The target is the acyl-CoA thioester hydrolase YbgC from Pseudomonadota.

Target sequence: MTLRVYYEDTDLAGIVYYANYLKFIERGRTEYVREIGLDQTKLKADQGIVFAVRRVEADYLAPAKFDDVLDVVTTLERASGARLVMRQVVERGGAVLFEALVTLVALSETGAPARLPAEIRQALS

Starting antibody Fv, with heavy (HC) and light (LC) chains each numbered sequentially: VH: EVQLQQSGAELVRPGASVKLSCTASGFSFTLNFLHWVKQRPEQGLEWIGRISPGSGRTEYDPSFQGKATITADTSSNTAYLELSSLTSEDTAVYYCTRTNLSLPFYFVYWGQGTSVTVSS VL: DIQMTQSPASLSASVGETVTITCRASGNVSYYVAWYQQKQGKSPQLLVYNANNLYDGVPSRFSGSGSGTQYSLKINSLQPEDFGSYYCQHGHGSRGYTFGGGTKLEVK

Modelled complex:
């Protein structure tokens, strides 16, 4: 997933404000899920399952600047029980600027952890 | 066991079309990308394109735009490659191959290949 | 668009020798490089991913290395089953998938 850094993403120095990387990788996850055909609306309707971010572990390796074109790379690293772990990397021209390990949890209608659908649990075979 | 079983060899005339199949088993067909790769005799490997069977989204190498059409049928776990307006340059072995969601940039499993011969 | 330039195009070696095959990317590929083996009449098989990780079941005599634009596959102490063709490959969601031209490794 590709994006451009706009003024709204930066502080006065023209460097991306650290929290906005979390917004960038959220867009990356949304497009990743769309691209692989995982229908979140259908999962909610059919099984009552939604996903929430449980943990983000992040490293800020180099700054992104106004007008940079960035790539958000998303990889599904683990899928077991109620949890997905995604590795997400923000790159500029092949150079890594930001790296995160994002843990998602499947939740039931009551907000309790729910077991991942079998198709997702088997996706890393 | 992950398997990609490809359709049999094709002998076709120039200007015709051919549709190759790749039937998958042993993995989540809808969530894993299926790719097609061309190998002409005594030549290297060329990436043609890919499909996400679950979303139906495709991507093609620019050199195969208008030549190749990739589709998938999730009810039969089968991906297809259609090649149009065949010429002698289309004579090759065509592989279906799969990436993994944890290894999305690399071809982990390969079909046995389908030989296509274009001859007048 | 990334191009992968592989060298040498062919290589002769004896069982027990050590060989190195190289691949140069036209731009920075950040370790997104794989190596494949293809024996005559067979499908390619993944050997190395992410530049230096051995795929499951690949013998430890194979190793990958490199960074930036320069990558190598090394085969220590060649075995009879190692002769065949080798390909490097780069893949990225925004850049597509590209193979090197291949290296034919033949018995001397």
């Amino acid at each position: 997933m590709t994006l451009r850094v706009y003024y709204e993403d930066t502080d006065l120095a023209g460097i991306v404000y650290y929290a906005n990387y979390l917004k960038f990788i959220e867009r990356g996850r949304t497009e990743y899920v769309r691209e692989i055909g995982l229908d979140q609306t259908k999962l909610k309707a059919d099984q009552g399952i939604v996903f929430a971010v449980r943990r983000v572990e992040a490293d800020y390796l180099a700054p992104a600047k106004f007008d940079d074109v960035l790539d958000v790379v998303t990889t599904l690293e683990r899928a077991s029980g109620a949890r997905l772990v995604m590795r997400q990397v923000v790159e500029r021209g092949g150079a890594v600027l930001f790296e995160a390990l994002v843990t998602l949890v499947a939740l039931s209608e009551t907000g309790a952890p729910a077991r991942l659908p079998a198709e997702i649990r088997q996706a890393l075979s | 066991e992950v398997q990609l079983q490809q359709s049999g060899a094709e002998l076709v005339r120039p200007g015709a079309s051919v549709k190759l199949s790749c039937t998958a088993s042993g993995f989540s067909f809808t969530l894993n990308f299926l790719h097609w790769v061309k190998q002409r005799p005594e030549q290297g490997l060329e990436w043609i394109g890919r499909i996400s069977p679950g979303s139906g989204r495709t991507e093609y190498d620019p050199s195969f735009q208008g030549k190749a059409t990739i589709t998938a049928d999730t009810s039969s776990n089968t991906a297809y490659l259609e090649l149009s307006s065949l010429t002698s340059e289309d004579t090759a072995v065509y592989y279906c191959t799969r990436t993994n969601l944890s290894l999305p940039f690399y071809f982990v499993y390969w079909g046995q290949g389908t030989s296509v011969t274009v001859s007048s | 668009d990334i191009q992968m330039t592989q060298s040498p195009a062919s290589l002769s070696a004896s069982v027990g020798e050590t060989v190195t095959i190289t691949c140069r990317a036209s731009g920075n590929v950040s370790y997104y490089v794989a190596w494949y083996q293809q024996k005559q009449g067979k499908s390619p098989q993944l050997l190395v991913y992410n530049a230096n990780n051995l795929y499951d079941g690949v013998p430890s005599r194979f190793s990958g290395s490199g960074s930036g634009t320069q990558y190598s596959l090394k085969i220590n102490s060649l075995q009879p089953e190692d002769f065949g063709s080798y390909y490097c490959q780069h893949g990225h969601g925004s850049r597509g998938y590209t193979f090197g031209g291949g290296t034919k490794l033949e018995v001397k």

All structures and binding effects described here were predicted by computation, and none was measured in a laboratory.

The first mutant had glycine in place of HC Asn32, lysine in place of HC Ser55, methionine in place of HC Pro104 and arginine in place of LC Ser94. Predicted affinity was lower than for its parent, the starting design, which was kept. The arginine turned a hydrogen bond with target Asp71 into a salt bridge, and the glycine bonded to the backbone of target Ile36. However, HC positions 32, 55 and 100 lost their hydrogen bonds to the target backbone at Ala123, Glu35, Leu124 and Ser125, which may have outweighed those gains.

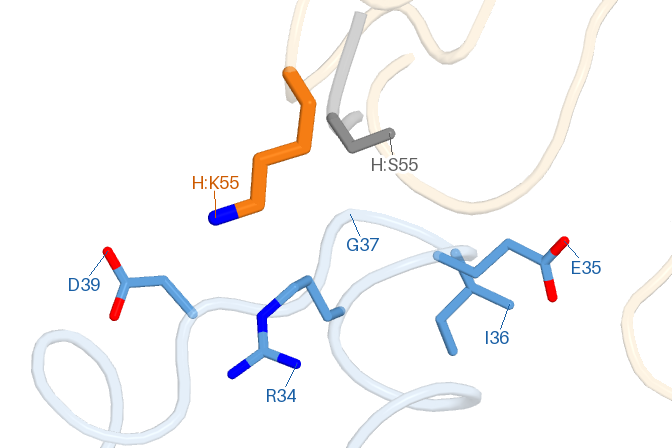
Lysine in place of HC Ser55 beside target Glu35 and Gly37, with the old side chain gray, the new one orange and the target's residues blue. These views use one predicted model apiece and draw its polar contacts as dashes; the discussion ignores those that don't recur across predictions.

The next mutant put threonine in place of HC Ser28, tyrosine in place of HC Phe33, lysine in place of HC Arg57 and threonine in place of HC Asn100. Computed binding went down, so the parent stayed. The tyrosine hydrogen-bonded to target Glu35, the lysine formed a salt bridge with it, and HC Thr28 bonded to the backbone of target Glu119. The cost may have come at HC position 100, which let go of the target's C-terminal Leu124 and Ser125 almost entirely.

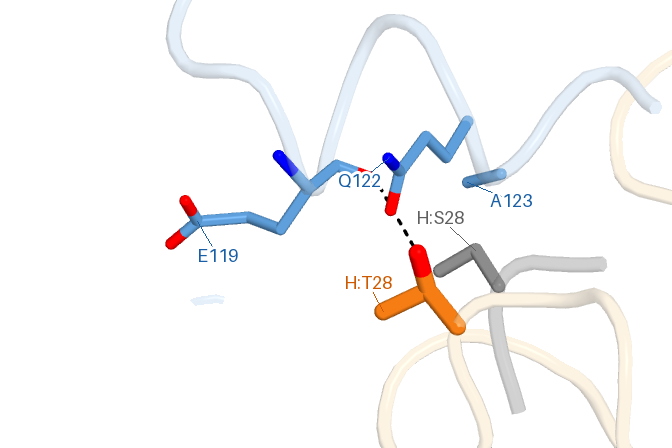
Threonine in place of HC Ser28, with target Glu119, Gln122 and Ala123.

Lysine in place of HC Arg57 was then combined with tryptophan in place of HC Phe33, tyrosine in place of HC Pro104 and serine in place of LC Arg95. Predicted affinity was far lower, and the mutant was dropped. No reliable complex could be modelled. In the parent, HC Phe33 lay against target Glu35 and Ile36, and HC Pro104 against target Thr75, so the larger rings may have lacked room.

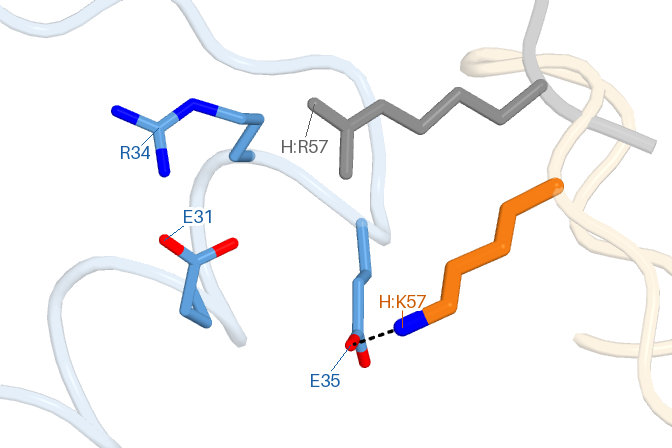
Lysine in place of HC Arg57, near target Glu31, Arg34 and Glu35.

With leucine in place of HC Thr30, methionine in place of HC Ser52 and tyrosine in place of LC Ser94, computed binding went down sharply, leaving the parent unchanged. The three small hydroxyl residues had hydrogen-bonded to the target at Glu119, the Glu35 backbone and Asp71, respectively. Bulkier replacements probably could not keep those bonds, although the mutant's placement was too uncertain to show this.

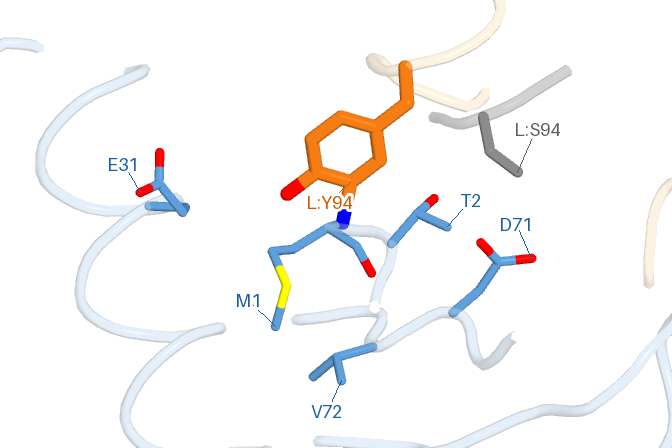
Tyrosine in place of LC Ser94, near target Thr2 and Asp71.

Another mutant carried asparagine in place of HC Ser55, threonine in place of HC Asn100, leucine in place of HC Ser102 and glutamine in place of HC Pro104. Predicted affinity was higher, and this became the parent. Where the serine in CDR-H3 had only grazed the surface, HC Leu102 settled against target Leu76, Arg78 and Leu124 and made a main-chain hydrogen bond with Leu124. HC Asn55, Thr100 and Gln104 bonded to the target backbone at Arg34, Leu124 and Thr74, respectively. Covering the two target leucines with a hydrophobic side chain is a plausible source of the gain, but the four mutations were not separated.

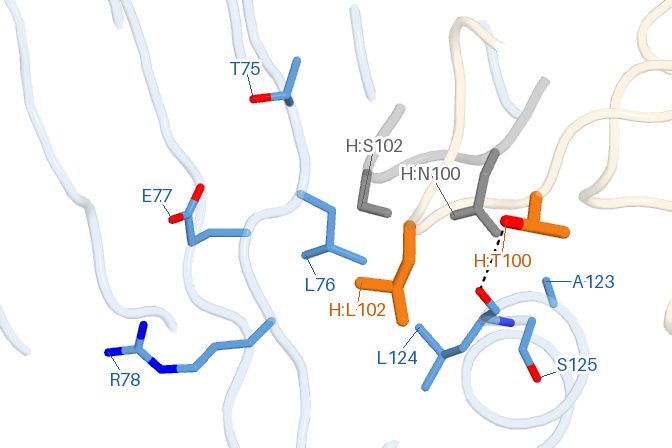
Leucine in place of HC Ser102 and threonine in place of HC Asn100, with target Leu76, Arg78, Leu124 and Ser125.

On that background came glycine in place of HC Ser28 and lysine in place of HC Arg57. Computed binding went up, and both were carried forward. The glycine traded packing against target Gln122 and Ala123 for a main-chain hydrogen bond with Gln122. The arginine had rested against target Arg34, whereas the lysine made no lasting contact, perhaps easing repulsion between like charges. Either change could have offset the two hydrogen bonds lost at target Leu124.

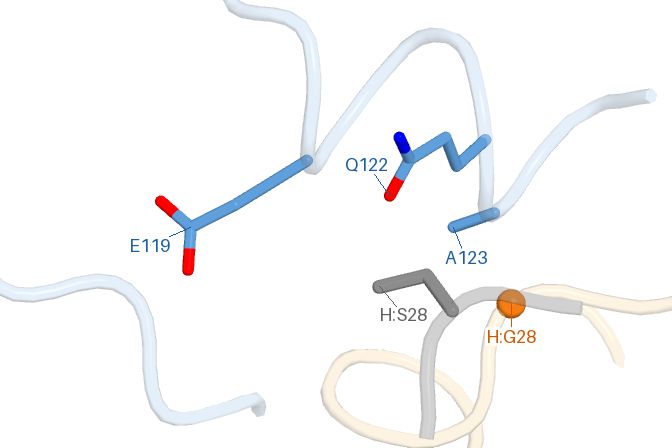
Glycine in place of HC Ser28, beside target Glu119, Gln122 and Ala123.

Leucine in place of HC Phe27, histidine in place of HC Arg50 and glycine in place of LC Arg95 gave lower predicted affinity and were not kept. All three original residues had only brushed the target in the parent. The leucine now leaned on target Ala123, and the other two made no steady contact, which does little to explain the loss.

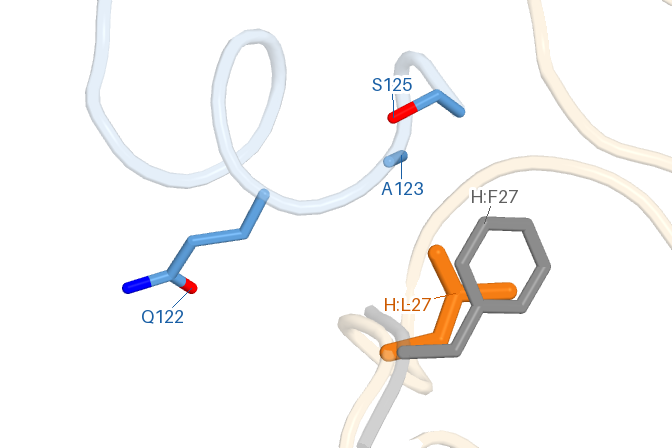
Leucine in place of HC Phe27, with target Gln122, Ala123 and Ser125.

Next came threonine in place of HC Gly28, serine in place of HC Thr99 and lysine in place of LC Tyr31. Computed binding went up, making this mutant the parent. HC Thr28 kept the main-chain bond with target Gln122, while also packing against target Glu119 and bonding to its backbone. Both hydrogen bonds to target Leu124 returned. Neither of the other two positions held the target before or after, so the threonine is the most visible explanation. Indirect effects remain possible, however, and the same threonine had not been enough in the second mutant.

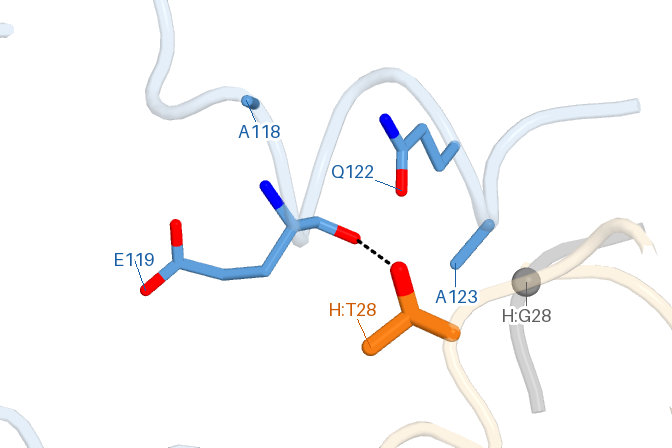
Threonine in place of HC Gly28, beside target Glu119 and Gln122.

Two CDR-H2 mutations followed, threonine in place of HC Ser52 and serine in place of HC Asn55. Predicted affinity was much lower, and neither was retained. HC Ser52 had bonded to the backbone of target Glu35, whereas the threonine bonded to its side chain. HC position 55 shifted its backbone bond from target Arg34 to Glu35, and CDR-H1 lost main-chain bonds with target Gln122 and Ile36. Since the starting design had accommodated HC Ser55, suspicion falls more on the threonine's extra methyl group.

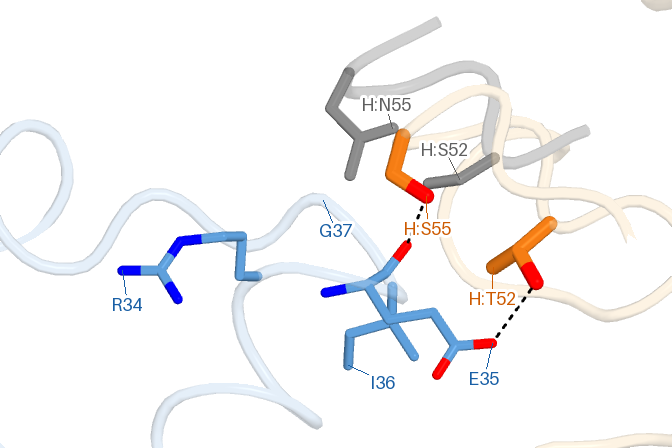
Serine in place of HC Asn55 and threonine in place of HC Ser52, along target Arg34 to Gly37.

A mutant with leucine in place of HC Phe33, valine in place of HC Phe105 and arginine in place of LC Ser94 sent computed binding down steeply and was set aside. It gave no trustworthy bound structure. The parent's two rings had covered target Glu35 on one side and target Val73 and Thr75 on the other, and smaller aliphatic side chains may have left gaps.

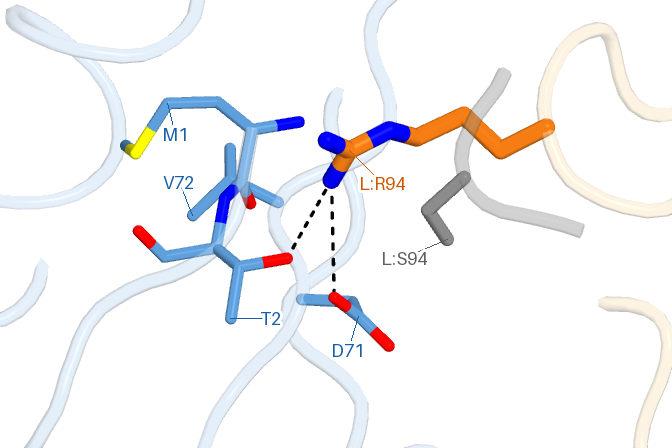
Arginine in place of LC Ser94, near target Thr2 and Asp71.

Tyrosine in place of HC Phe33, phenylalanine in place of HC Ser52, isoleucine in place of HC Leu102 and lysine in place of LC Gly96 were tried together. Predicted affinity was far lower, so the parent stood. The new contacts could not be read with confidence. Phenylalanine lacks the hydroxyl for serine's bond to the target Glu35 backbone, and branching nearer the main chain might have made isoleucine a poorer fit against target Leu76 and Leu124.

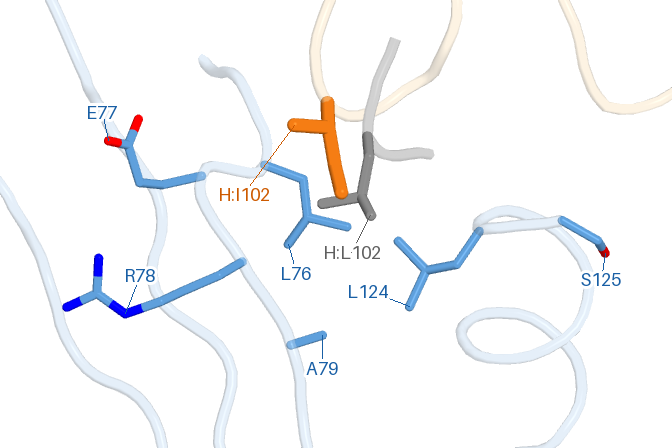
Isoleucine in place of HC Leu102, with target Leu76, Arg78 and Leu124.

The following mutant had glycine in place of HC Thr28, phenylalanine in place of HC Leu31 and tyrosine in place of HC Phe105. Computed binding went down, and it was discarded. The glycine gave up the hydrogen bonds to target Glu119 and Gln122. The phenylalanine reached target Gly37 but left Ala123, while the tyrosine kept target Thr75 but lost Val73. LC His92 also lost its bond to target Glu91, so several small losses may have added up.

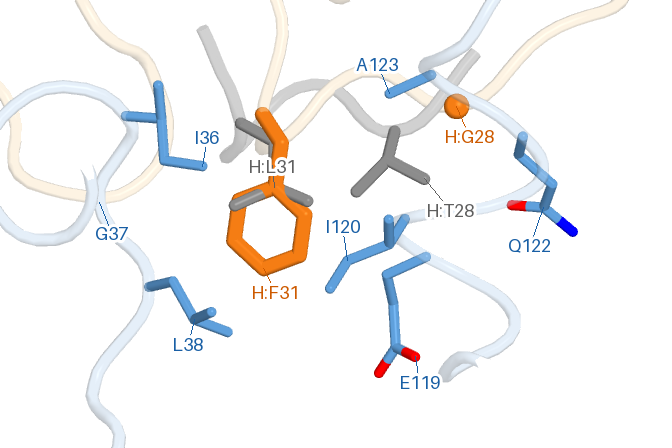
Phenylalanine in place of HC Leu31 and glycine in place of HC Thr28, with target Leu38, Glu119, Ile120 and Gln122.

With methionine in place of HC Leu102, glutamate in place of HC Phe105 and phenylalanine in place of LC Asn28, predicted affinity was much lower, and the parent was retained. No dependable pose emerged. Glutamate brought a charge to where a ring had covered target Val73 and Thr75, which was probably costly. The LC mutation also removed an asparagine that had bonded to the backbone of target Gly94.

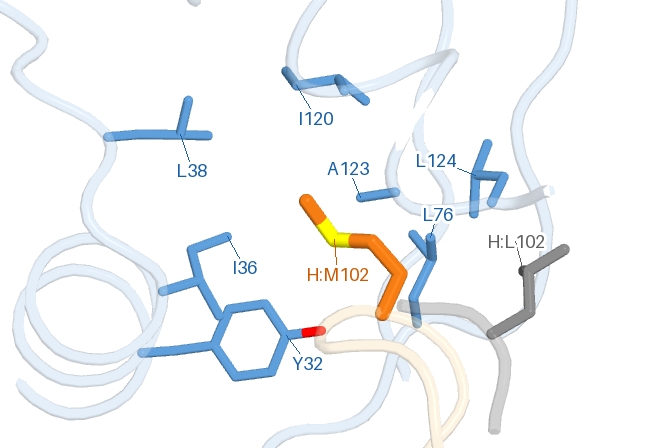
Methionine in place of HC Leu102, with target Ile36, Leu76 and Leu124.

Aspartate in place of HC Ser52, tyrosine in place of HC Leu101 and aspartate in place of HC Leu102 came next. Computed binding went far down, and these too were dropped. No convincing complex was obtained, but the parent's leucines had covered a largely hydrophobic patch of target Ile36, Leu76, Ala123 and Leu124. A carboxylate would be expected to suit that patch poorly, and one at HC position 52 could repel target Glu35.

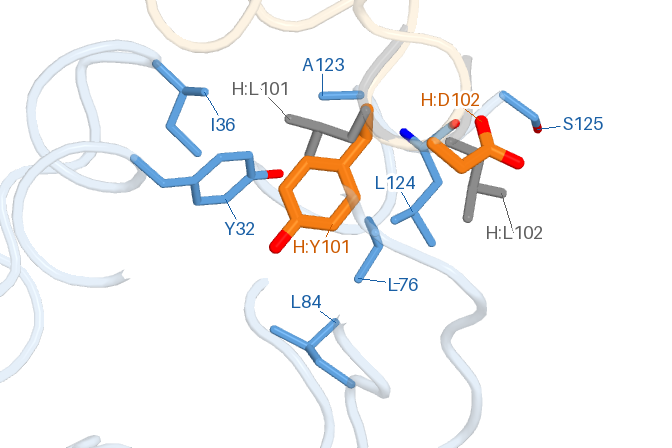
Tyrosine in place of HC Leu101 and aspartate in place of HC Leu102, laid onto the parent's pose beside target Ile36, Leu76 and Leu124.

Isoleucine in place of HC Ser52 was paired with serine in place of HC Thr100. Predicted affinity was far lower, and the parent was kept. HC Ser100 reproduced the threonine's contacts with target Leu124 and Ser125. The isoleucine touched target Glu35 but no longer bonded to its backbone, making it the likelier cause.

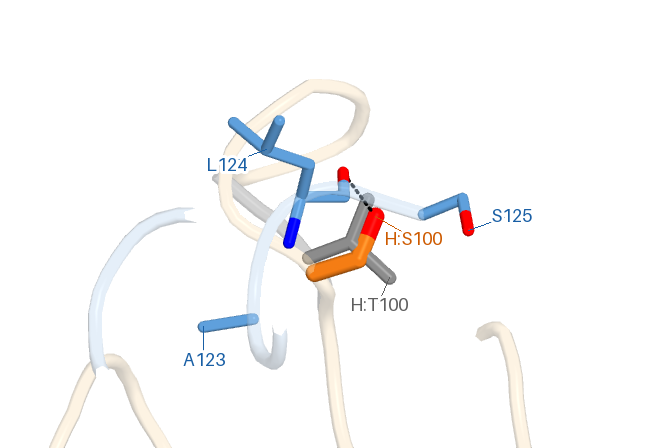
Serine in place of HC Thr100, beside target Ala123, Leu124 and Ser125.

The best design overall was the eighth mutant, whose predicted affinity was far higher than that of the starting design. It had acquired HC Thr28, Asn55, Lys57, Ser99, Thr100, Leu102 and Gln104, together with LC Lys31.

Final sequence: VH: EVQLQQSGAELVRPGASVKLSCTASGFTFTLNFLHWVKQRPEQGLEWIGRISPGNGKTEYDPSFQGKATITADTSSNTAYLELSSLTSEDTAVYYCTRSTLLLQFYFVYWGQGTSVTVSS VL: DIQMTQSPASLSASVGETVTITCRASGNVSKYVAWYQQKQGKSPQLLVYNANNLYDGVPSRFSGSGSGTQYSLKINSLQPEDFGSYYCQHGHGSRGYTFGGGTKLEVK

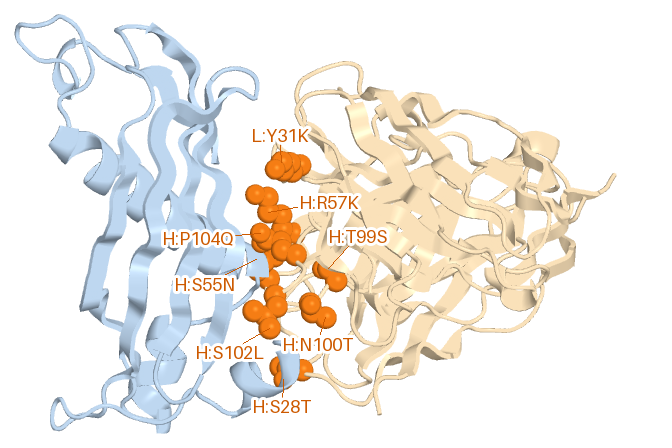
The whole final complex, with the target pale blue, the binder pale orange and the side chains that differ from the start as orange spheres.

Against this target, the predictions favored hydrophobic packing surrounded by hydrogen bonds to exposed backbone. Leucines at HC positions 31, 101 and 102 covered target Ile36, Leu38, Leu76, Ile120, Ala123 and Leu124. Phenylalanines flanked them, at HC position 33 against target Glu35 and at HC position 105 against target Val73 and Thr75. Neutral polar residues suited the rim: HC Thr28 at the target's C-terminal helix, HC Ser52 and Asn55 at target Glu35 and Arg34, HC Gln104 at target Thr74, and HC Thr100 and Tyr109 at the target's last two residues. LC Asn28 and Ser30 held target Gly94, and LC His92 bonded to target Glu91.

The predictions argued most consistently for keeping serine at HC position 52, since every mutant that replaced it, even with threonine, had much lower computed binding. They also disfavored mutants that replaced either phenylalanine or any of the three leucines, put acidic residues on the hydrophobic surface, or enlarged LC Ser94. New salt bridges did not rescue mutants that had lost backbone hydrogen bonds. Because the mutations always came in groups, each preference for a single position remains an inference.